A tyrosine on a β-strand lies at the heart of this site, within reach of all three binding loops of a nanobody. To one side of it are leucines and a pair of glycines, and to the other an aspartate-bearing loop and a helix. The target is an immunity protein 40 domain-containing protein from Clostridium, possibly just one domain of it.

Target sequence: MSIHCRINLPDNFPKELIDISKSLKNIGVLELAWNKENSIKVIDFLNENNYLILGGDVYKVIDGELNSTCDSWYFSGDKFKSSQELLYESRNRAIEYINKYHKMNGQDYYYSIVFILSK

Starting nanobody (VHH) sequence: EVQLVESGGGLVQPGGSLTLSCAASGFTFYFPPSAWYRQAPGKKRELVAGINFSGSIFYDDSVKGRFTISRDNAKNSVYLQMNSLRAEDTAVYYCARREAGGGLDPEYVWGQGTLVTVSS

The two are predicted to dock like this:
């Protein structure tokens, strides 16, 4: 079961969201990251396609390049909740974190997103 | 309810080595971002090392080159290899799952801690 952040996106992932991402390849990470506005679009797309949003990492733009902040969020879930409850909660937790982070820290930050297909 | 259990602490002489382990029990989809903290008597709990979702690693400057954090996702475990130990490394070491935002107080799940004593 693959539960890591991946550059392998769902086959139907919007190309426009790929085009506006920043690659983390320059720091040795095979993932994409998005600013606040676009990360929420990515989260909504994934969630609407039955992906749980497990968490993500926060990166700061310094001189046009992404640098790790060591900040992150996660969603632990609960094995007794339904798939619909988990999908809803995982989305809301991610969006709450990203909005709060953006409000506190401003627009120089990008967010990677870790997700897994819900059964 | 995930619980974190640290192990591997003990008494060691300066220059010695220890490996700390942190095992998570309970339900999880994925091993989340984790860190090791330490707290010496009368001092504040301080970050020692962390590992994020991507596997990127960070260290406090006081331990760089001496300590190594690693994880084993299959065993739901995080490790801290501590080499070249010094008296000032004496502390209770805590494993944590961490959620941190710049400027926000982090939210944590903490283990109970494991004591490391470095004494000649």
């Amino acid at each position: 079961m693959s539960i890591h952040c991946r550059i392998n996106l769902p086959d139907n992932f919007p190309k426009e969201l790929i085009d506006i991402s920043k690659s983390l390849k320059n720091i040795g990470v095979l993932e994409l990251a998005w600013n606040k506005e676009n990360s929420i679009k990515v989260i909504d797309f994934l969630n609407e396609n039955n992906y749980l949003i497990l968490g993500g990492d926060v990166y700061k733009v310094i001189d046009g390049e992404l640098n790790s902040t060591c900040d992150s969020w996660y969603f632990s879930g609960d094995k007794f909740k339904s798939s619909q409850e988990l999908l809803y909660e995982s989305r809301n937790r991610a969006i709450e974190y990203i909005n709060k982070y953006h409000k506190m820290n401003g627009q120089d930050y990008y967010y990677s997103i870790v997700f897994i297909l819900s059964k | 309810e995930v619980q974190l259990v640290e192990s591997g602490g003990g008494l060691v002489q300066p220059g010695g080595s220890l490996t700390l382990s942190c095992a998570a029990s309970g339900f999880t989809f994925y091993f989340p971002p984790s860190a090791w903290y330490r707290q010496a008597p009368g001092k504040k709990r301080e970050l020692v090392a962390g590992i994020n979702f991507s596997g990127s690693i960070f260290y406090d400057d006081s331990v760089k080159g001496r300590f190594t954090i690693s994880r084993d996702n299959a065993k739901n475990s995080v490790y801290l290899q501590m080499n070249s130990l010094r008296a000032e490394d004496t502390a209770v070491y805590y494993c944590a799952r961490r959620e941190a935002g710049g400027g926000l107080d982090p939210e944590y799940v903490w283990g109970q801690g494991t004591l490391v004593t470095v004494s000649s």

All structures and changes in binding described here are computed predictions, unconfirmed by measurement. Residues are numbered sequentially along each chain, not by an antibody scheme.

That tyrosine is target Tyr74. At the outset, the binder's CDR1 covers it and the neighbouring leucines, CDR2 lies around target Asp57, and CDR3 extends past target Asp71 to the helix. Each step makes one or more replacements in the parent, the best binder so far.

## Step 1: Position 29

Phe29→Ile makes the modelled interface deteriorate sharply. In the parent, this CDR1 ring rests against target Leu52, Leu54 and Ser76, whereas the variant cannot be placed reliably. Isoleucine is also hydrophobic, so the patch probably needs the reach or flat shape of the ring.

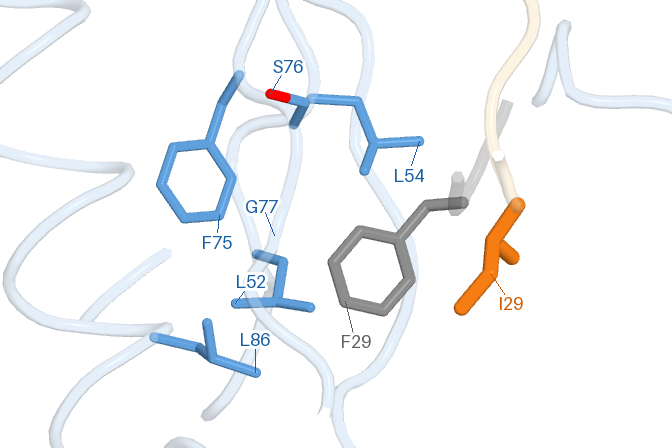
Phe29→Ile, with the old side chain in gray, the new in orange, and target residues including Leu52, Leu54 and Ser76 in blue. Throughout, dashed lines are the polar contacts of just the one model drawn; only those that persist from model to model count as bonds in the text.

## Step 2: Positions 30, 33 and 102

With Tyr30→Arg, Pro33→Phe and Gly102→Phe, the modelled interface deteriorates severely. In CDR1, the tyrosine originally touches target Leu54 and the proline target Ser72 and Tyr74, while the CDR3 glycine's backbone hydrogen-bonds to target Asp71 and Asn105. No dependable pose emerges. Large rings may crowd the compact positions, but no single replacement can be blamed.

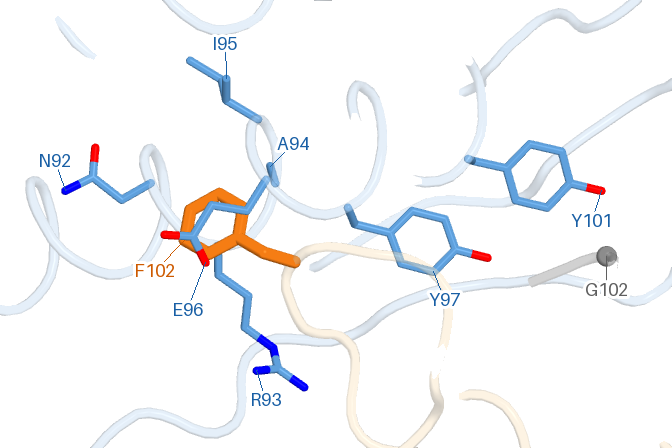
Gly102→Phe, overlaid on the parent's pose, with target Arg93, Tyr97 and Tyr101.

## Step 3: Positions 27, 99 and 104

Phe27→Val, Glu99→Ile and Leu104→Gly together cause a large deterioration of the modelled interface. The parent's Phe27 lies along target Gly77 to Lys79, its Glu99 forms a salt bridge with target Arg93, and its Leu104 meets target Lys100. The variant's placement is uncertain, plausibly because it gives up packing surface and a complementary charge at once.

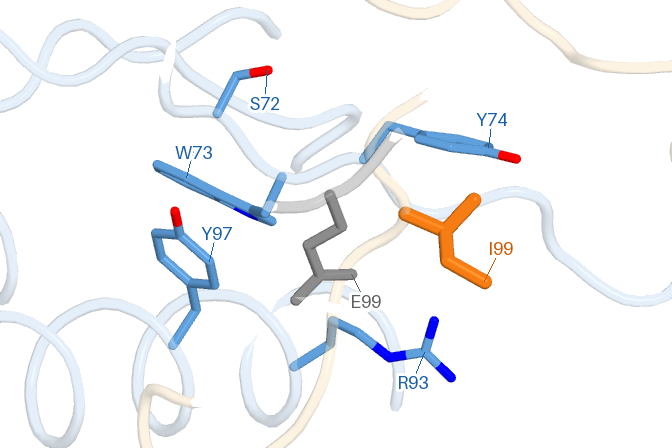
Glu99→Ile beside target Trp73, Tyr74 and Arg93.

## Step 4: Position 102

After Gly102→Asp, the modelled interface deteriorates. The aspartate lies against target Lys100, but the glycine's backbone hydrogen bonds to target Asp71 and Asn105 disappear. Binder Ala100 also loses its backbone pairing with target Ser72, suggesting that a side chain here disturbs the neighbouring stretch of CDR3.

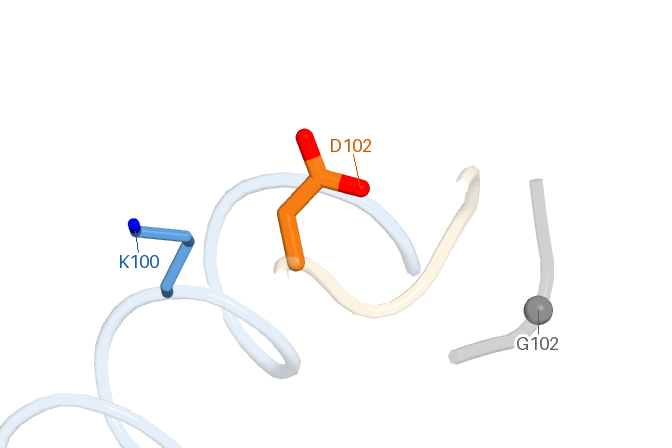
Gly102→Asp near target Lys100, with the parent overlaid on the new pose.

## Step 5: Position 52

Asn52→Arg leads to a steep deterioration of the modelled interface. The CDR2 asparagine sits against target Asp57, so arginine might seem a natural partner, yet no convincing complex results. There is probably too little room for so long a side chain, whatever its charge.

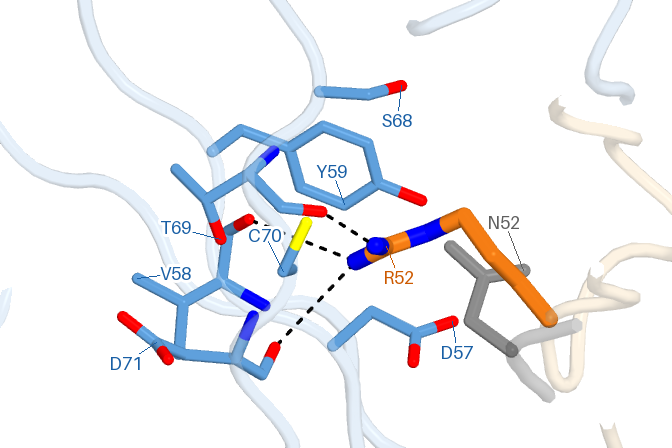
Asn52→Arg among target Asp57, Tyr59, Ser68 and Cys70.

## Step 6: Positions 29 and 54

When Phe29→Met is paired with Ser54→Gly, the modelled interface deteriorates greatly. The binder gives up its ring on the target's leucines, along with a CDR2 serine that touches target Val29 and bonds through its backbone to target Asp57. The new pose is unresolved. Flexible methionine may be a poor substitute for the ring, and glycine may loosen CDR2.

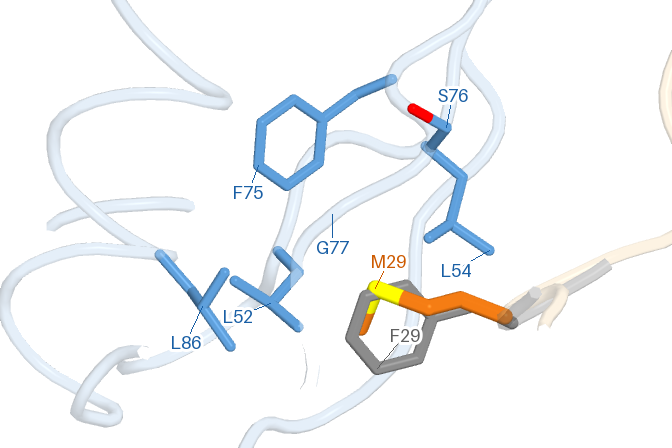
Phe29→Met facing target Leu52, Leu54 and Ser76.

## Step 7: Positions 30, 98 and 99

Under Tyr30→Asn, Arg98→Thr and Glu99→Met, the modelled interface deteriorates. The asparagine does not keep the tyrosine's contact with target Leu54. In CDR3, salt bridges to target Asp71 and Arg93 give way to glancing contacts around target Tyr74. The binder shifts and its Phe27 leaves the target, which suggests that the replaced residues help set its orientation.

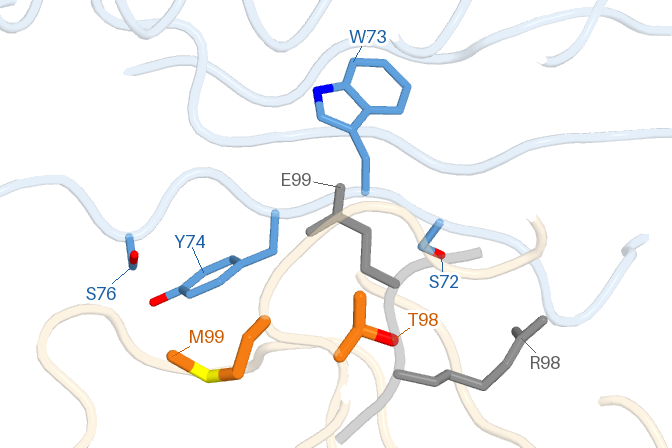
Arg98→Thr and Glu99→Met near target Ser72, Trp73, Tyr74 and Ser76, with the parent overlaid on the new pose.

## Step 8: Positions 52, 98 and 99

Combining Asn52→Ala, Arg98→Phe and Glu99→Met makes the modelled interface deteriorate drastically. Alanine offers target Asp57 less surface than asparagine, and the nonpolar CDR3 residues cannot form salt bridges with target Asp71 and Arg93. Those lost pairings are a plausible cause, although there is no trustworthy pose to inspect.

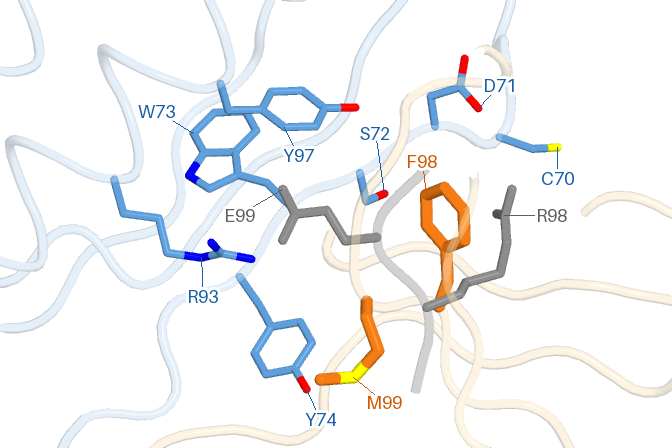
Arg98→Phe and Glu99→Met with target Asp71, Tyr74 and Arg93.

## Step 9: Positions 53 and 102

Phe53→Tyr with Gly102→Trp brings a severe deterioration of the modelled interface. Binder Phe53 lies over target Gly55 and Gly56, whose lack of side chains leaves room between target Tyr74 and Val114. An added hydroxyl may be hard to bury there, or tryptophan may disrupt CDR3's backbone bonds. The variant finds no clear placement, and the two effects cannot be separated.

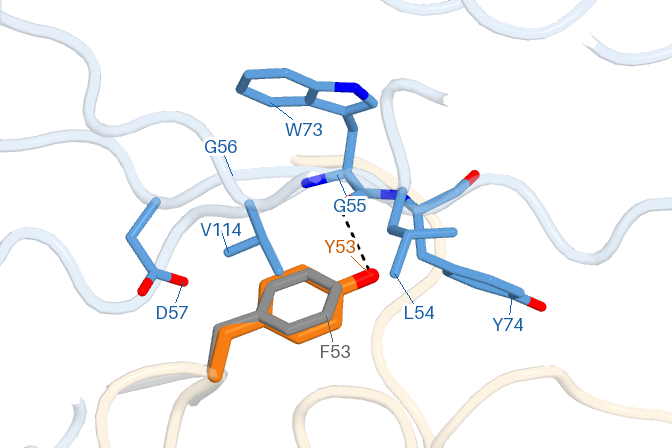
Phe53→Tyr against target Gly55, Gly56, Tyr74 and Val114.

## Step 10: Positions 52 and 104

Asn52→Asp and Leu104→Ile leave the modelled interface essentially unchanged, and the parent is retained. The isoleucine adds target Tyr97 and Tyr101 to the contact with Lys100, and binder Glu107 gains a salt bridge to target Arg93. The new aspartate, however, puts a like charge beside target Asp57, so gain and penalty may cancel.

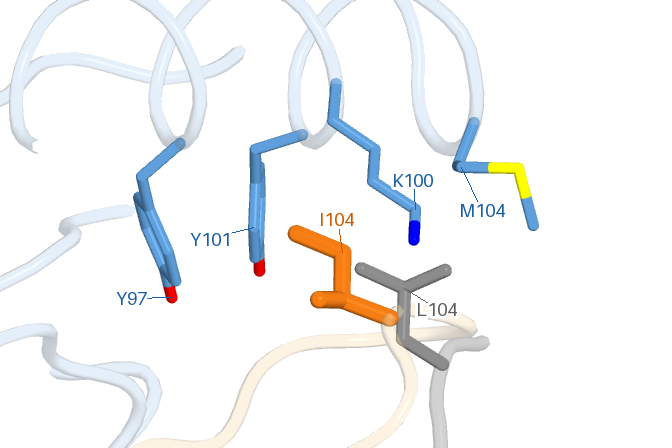
Leu104→Ile alongside target Tyr97, Lys100, Tyr101 and Met104.

## Step 11: Position 29

With Phe29→Glu, the modelled interface deteriorates sharply. A carboxylate replaces the ring that covers target Leu52 and Leu54, and no reliable pose is found. Leucines cannot compensate a charge for the water it sheds on burial, which probably adds to the cost of losing the ring.

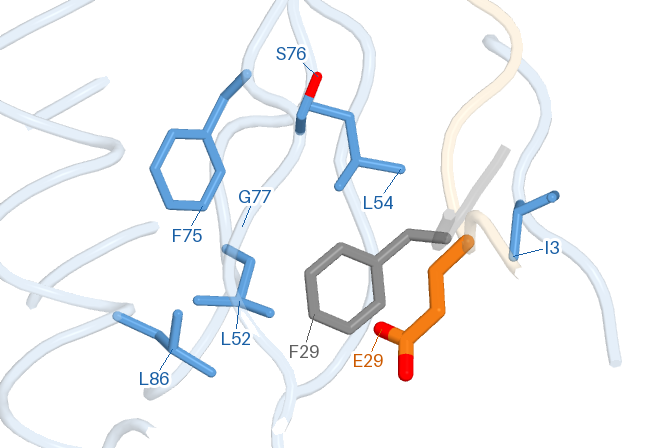
Phe29→Glu, overlaid on the parent's pose, near target Leu52, Leu54 and Ser76.

## Step 12: Positions 99 and 100

Glu99→Leu and Ala100→Ser produce a large deterioration of the modelled interface. The parent's glutamate lies against target Trp73 and Tyr74 while pairing with target Arg93, and its alanine bonds through the backbone to target Ser72 and Tyr97. The variant's geometry is uncertain, but leucine could at best replace the packing, leaving the salt bridge unmade.

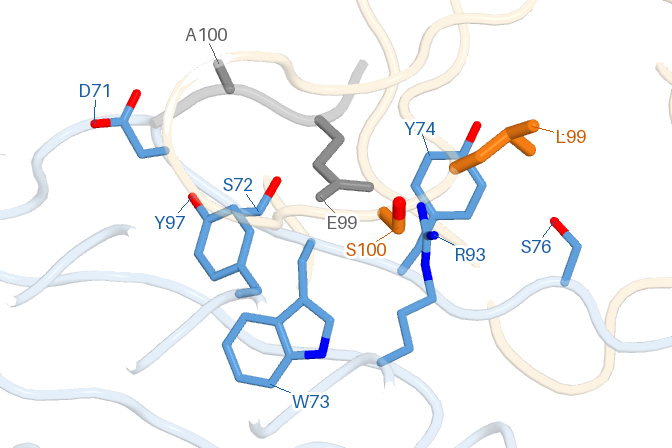
Glu99→Leu and Ala100→Ser, overlaid on the parent's pose, with target Asp71, Ser72, Tyr74 and Arg93.

## Step 13: Position 100

With Ala100→Ser alone, the modelled interface improves, and this variant becomes the parent. Serine keeps the backbone bonds to target Ser72 and Tyr97 and adds hydrogen bonds to target Asp71 and the backbone of target Cys70. Binder Glu107 also pairs with target Arg93. The small hydroxyl appears to reach polar partners without displacing the loop, which points to Glu99→Leu as the liability in step 12.

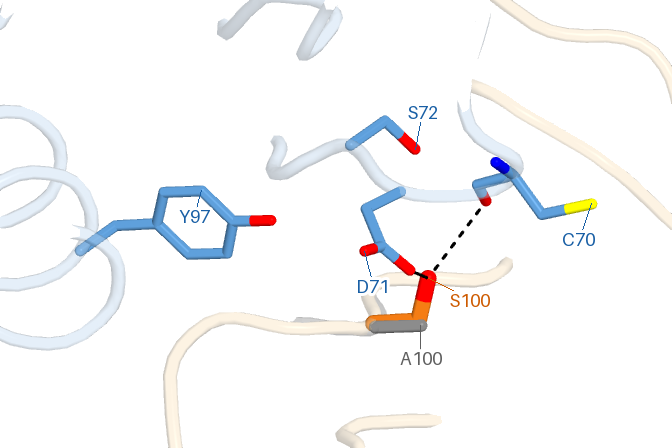
Ala100→Ser among target Cys70, Asp71, Ser72 and Tyr97.

## Step 14: Positions 54 and 55

Ser54→Tyr and Gly55→Tyr make the modelled interface deteriorate greatly. Binder Tyr54 keeps the serine's contacts and spreads to target Cys5, Glu31 and Ser112 to Val114, while binder Tyr55 reaches target Ser2 and His4. Elsewhere, binder Phe27 loses target Asp78 and Lys79, and binder Glu99 loses a hydrogen bond to the backbone of target Tyr74. The added bulk in CDR2 may compromise the overall fit.

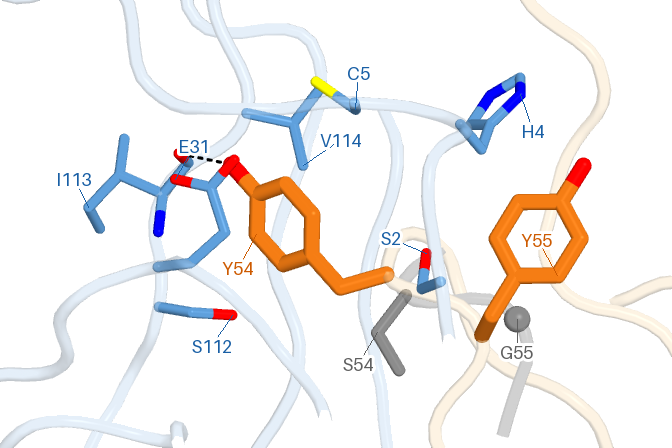
Ser54→Tyr and Gly55→Tyr near target Ser2, His4, Glu31 and Val114.

## Step 15: Position 101

Following Gly101→Trp, the modelled interface deteriorates. Like the glycine, the tryptophan only grazes target Asp71, Tyr97, Tyr101 and Asn105, with an added brush against target Met104. Binder Ser100 gains a bond to the backbone of target Ser72, but binder Glu99 and Glu107 lose polar links to target Tyr74 and Arg93, respectively. The ring seems to rearrange CDR3 for little packing in return.

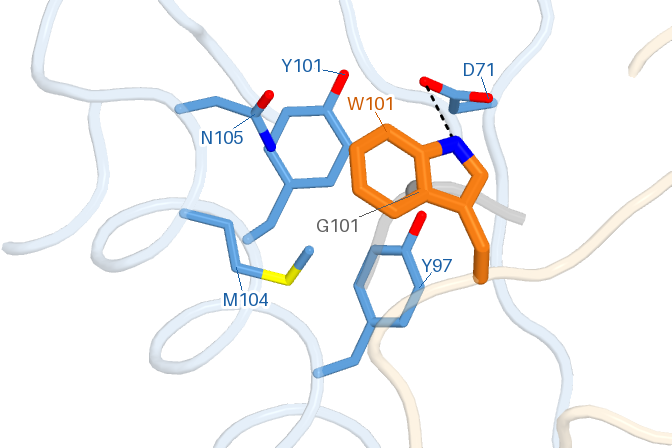
Gly101→Trp beside target Asp71, Tyr97, Tyr101, Met104 and Asn105.

## Step 16: Positions 53 and 109

Phe53→Met and Val109→Pro improve the modelled interface, and both pass into the new parent. Methionine occupies the space over the target's glycines, keeps the backbone bond to target Asp57 and touches target Leu54. The CDR3 proline has no lasting contact, where valine skims target Tyr74. Meanwhile, binder Thr28 and Tyr30 gain hydrogen bonds to that tyrosine. Proline might act indirectly through loop shape, but neither replacement is tested alone.

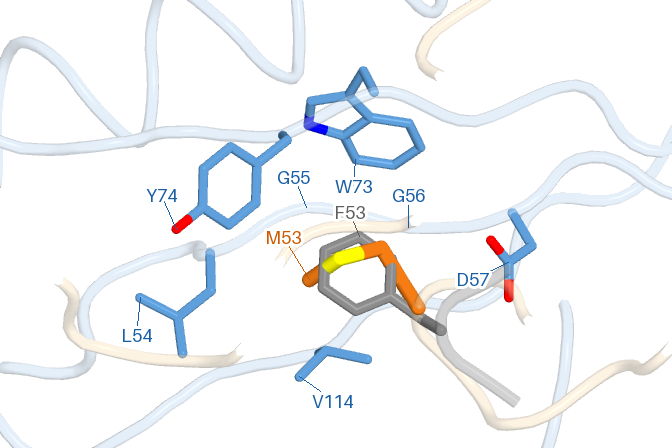
Phe53→Met with target Leu54, Gly55, Gly56, Tyr74 and Val114.

## Step 17: Positions 32, 52 and 53

After Pro32→Leu, Asn52→Leu and Met53→Phe, the modelled interface improves, and all three are carried forward. Binder Leu32 keeps the proline's contact with target Tyr74, while binder Leu52 reaches target Cys70 as well as Asp57. The restored ring retains methionine's contacts and also presses against target Asp57. Fuller nonpolar packing may outweigh some losses in CDR1, including the bond from Thr28, although the credit belongs to the set.

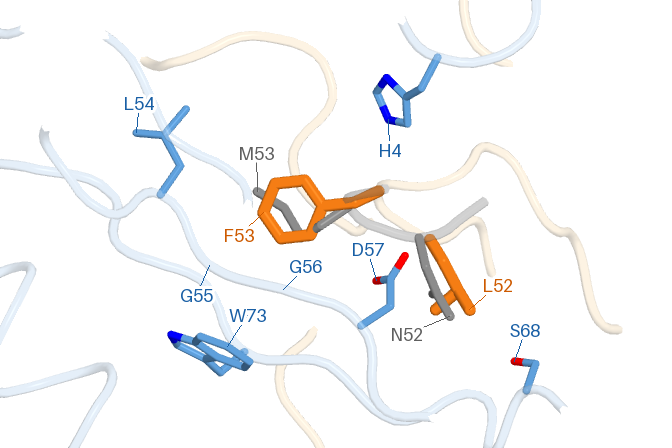
Asn52→Leu and Met53→Phe near target Leu54, Gly55, Gly56 and Asp57.

## Step 18: Position 33

Pro33→Asp causes the modelled interface to deteriorate severely. The parent's proline rests on target Ser72, and the variant has no well-defined pose. Aspartate removes a backbone constraint from CDR1 and brings negative charge toward a surface that already carries target Asp57, either of which could be costly.

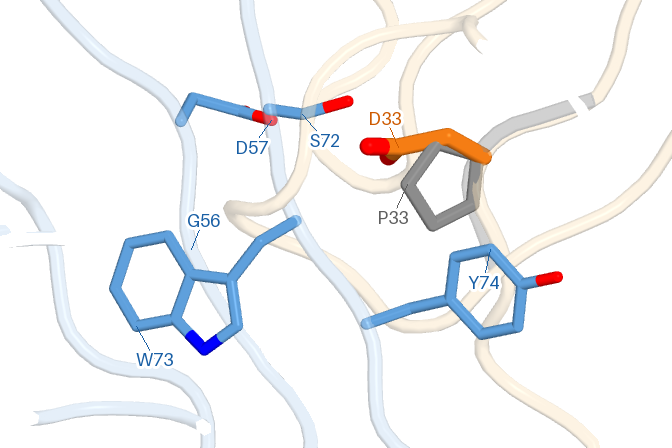
Pro33→Asp, overlaid on the parent's pose, with target Asp57, Ser72 and Tyr74.

## Step 19: Positions 33, 53 and 58

With Pro33→Arg, Phe53→Met and Phe58→Leu, the modelled interface deteriorates steeply. The arginine hydrogen-bonds to target Ser72 and the leucine maintains contact with target Cys70, but the methionine loses target Val114. Binder Arg98 also loses its hydrogen bonds to target Cys70 and Ser72. Since methionine is tolerated in step 16, crowding by the arginine is a plausible, though unproven, explanation.

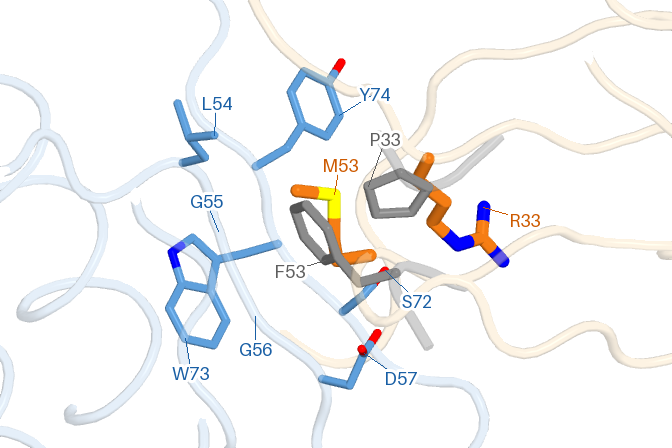
Pro33→Arg and Phe53→Met among target Gly55, Gly56, Asp57, Ser72 and Tyr74.

## What this target wants

The best design is that of step 17, whose modelled interface is confidently predicted and greatly improved over the start. It carries Pro32→Leu, Asn52→Leu, Ala100→Ser and Val109→Pro.

Final sequence: EVQLVESGGGLVQPGGSLTLSCAASGFTFYFLPSAWYRQAPGKKRELVAGILFSGSIFYDDSVKGRFTISRDNAKNSVYLQMNSLRAEDTAVYYCARRESGGGLDPEYPWGQGTLVTVSS

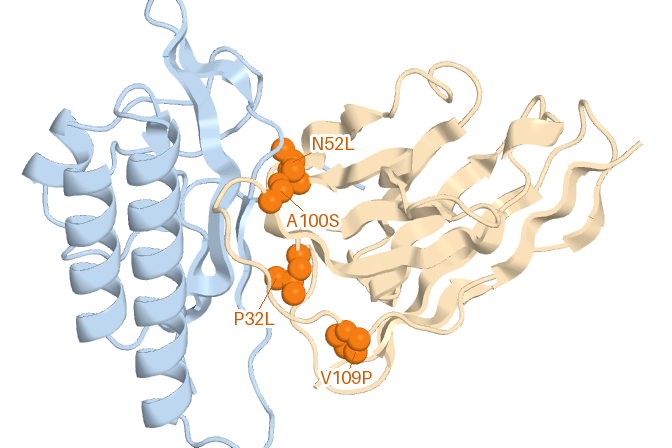
The final complex, with the target in pale blue, the binder in pale orange, and side chains that differ from the start as orange spheres.

The predictions favor closely fitted nonpolar side chains over the target's strands. Binder Phe29 covers target Leu52 and Leu54, and no alternative tried there matches it. Binder Phe53 fills the space above the target's glycines, where methionine can also serve. Leucines at binder positions 32 and 52, against target Tyr74 and Cys70 respectively, are favored as part of a combination, as is Pro109.

Toward the target's loop and helix, the predictions favor polar complementarity from CDR3: Arg98 bonding to target Cys70 and Ser72, acidic Glu99 opposite target Arg93, and a small hydroxyl at position 100 for target Asp71. That serine is the only gain traced to a single replacement.

They also favor keeping the binder compact at Pro33, Ser54, Gly55, Gly101 and Gly102, although some of that evidence comes from combined replacements. The changes to avoid in the binder are charge at positions 29 and 33, arginine at 52, a nonpolar residue at 99, and large rings in place of small loop residues, even where they add contacts.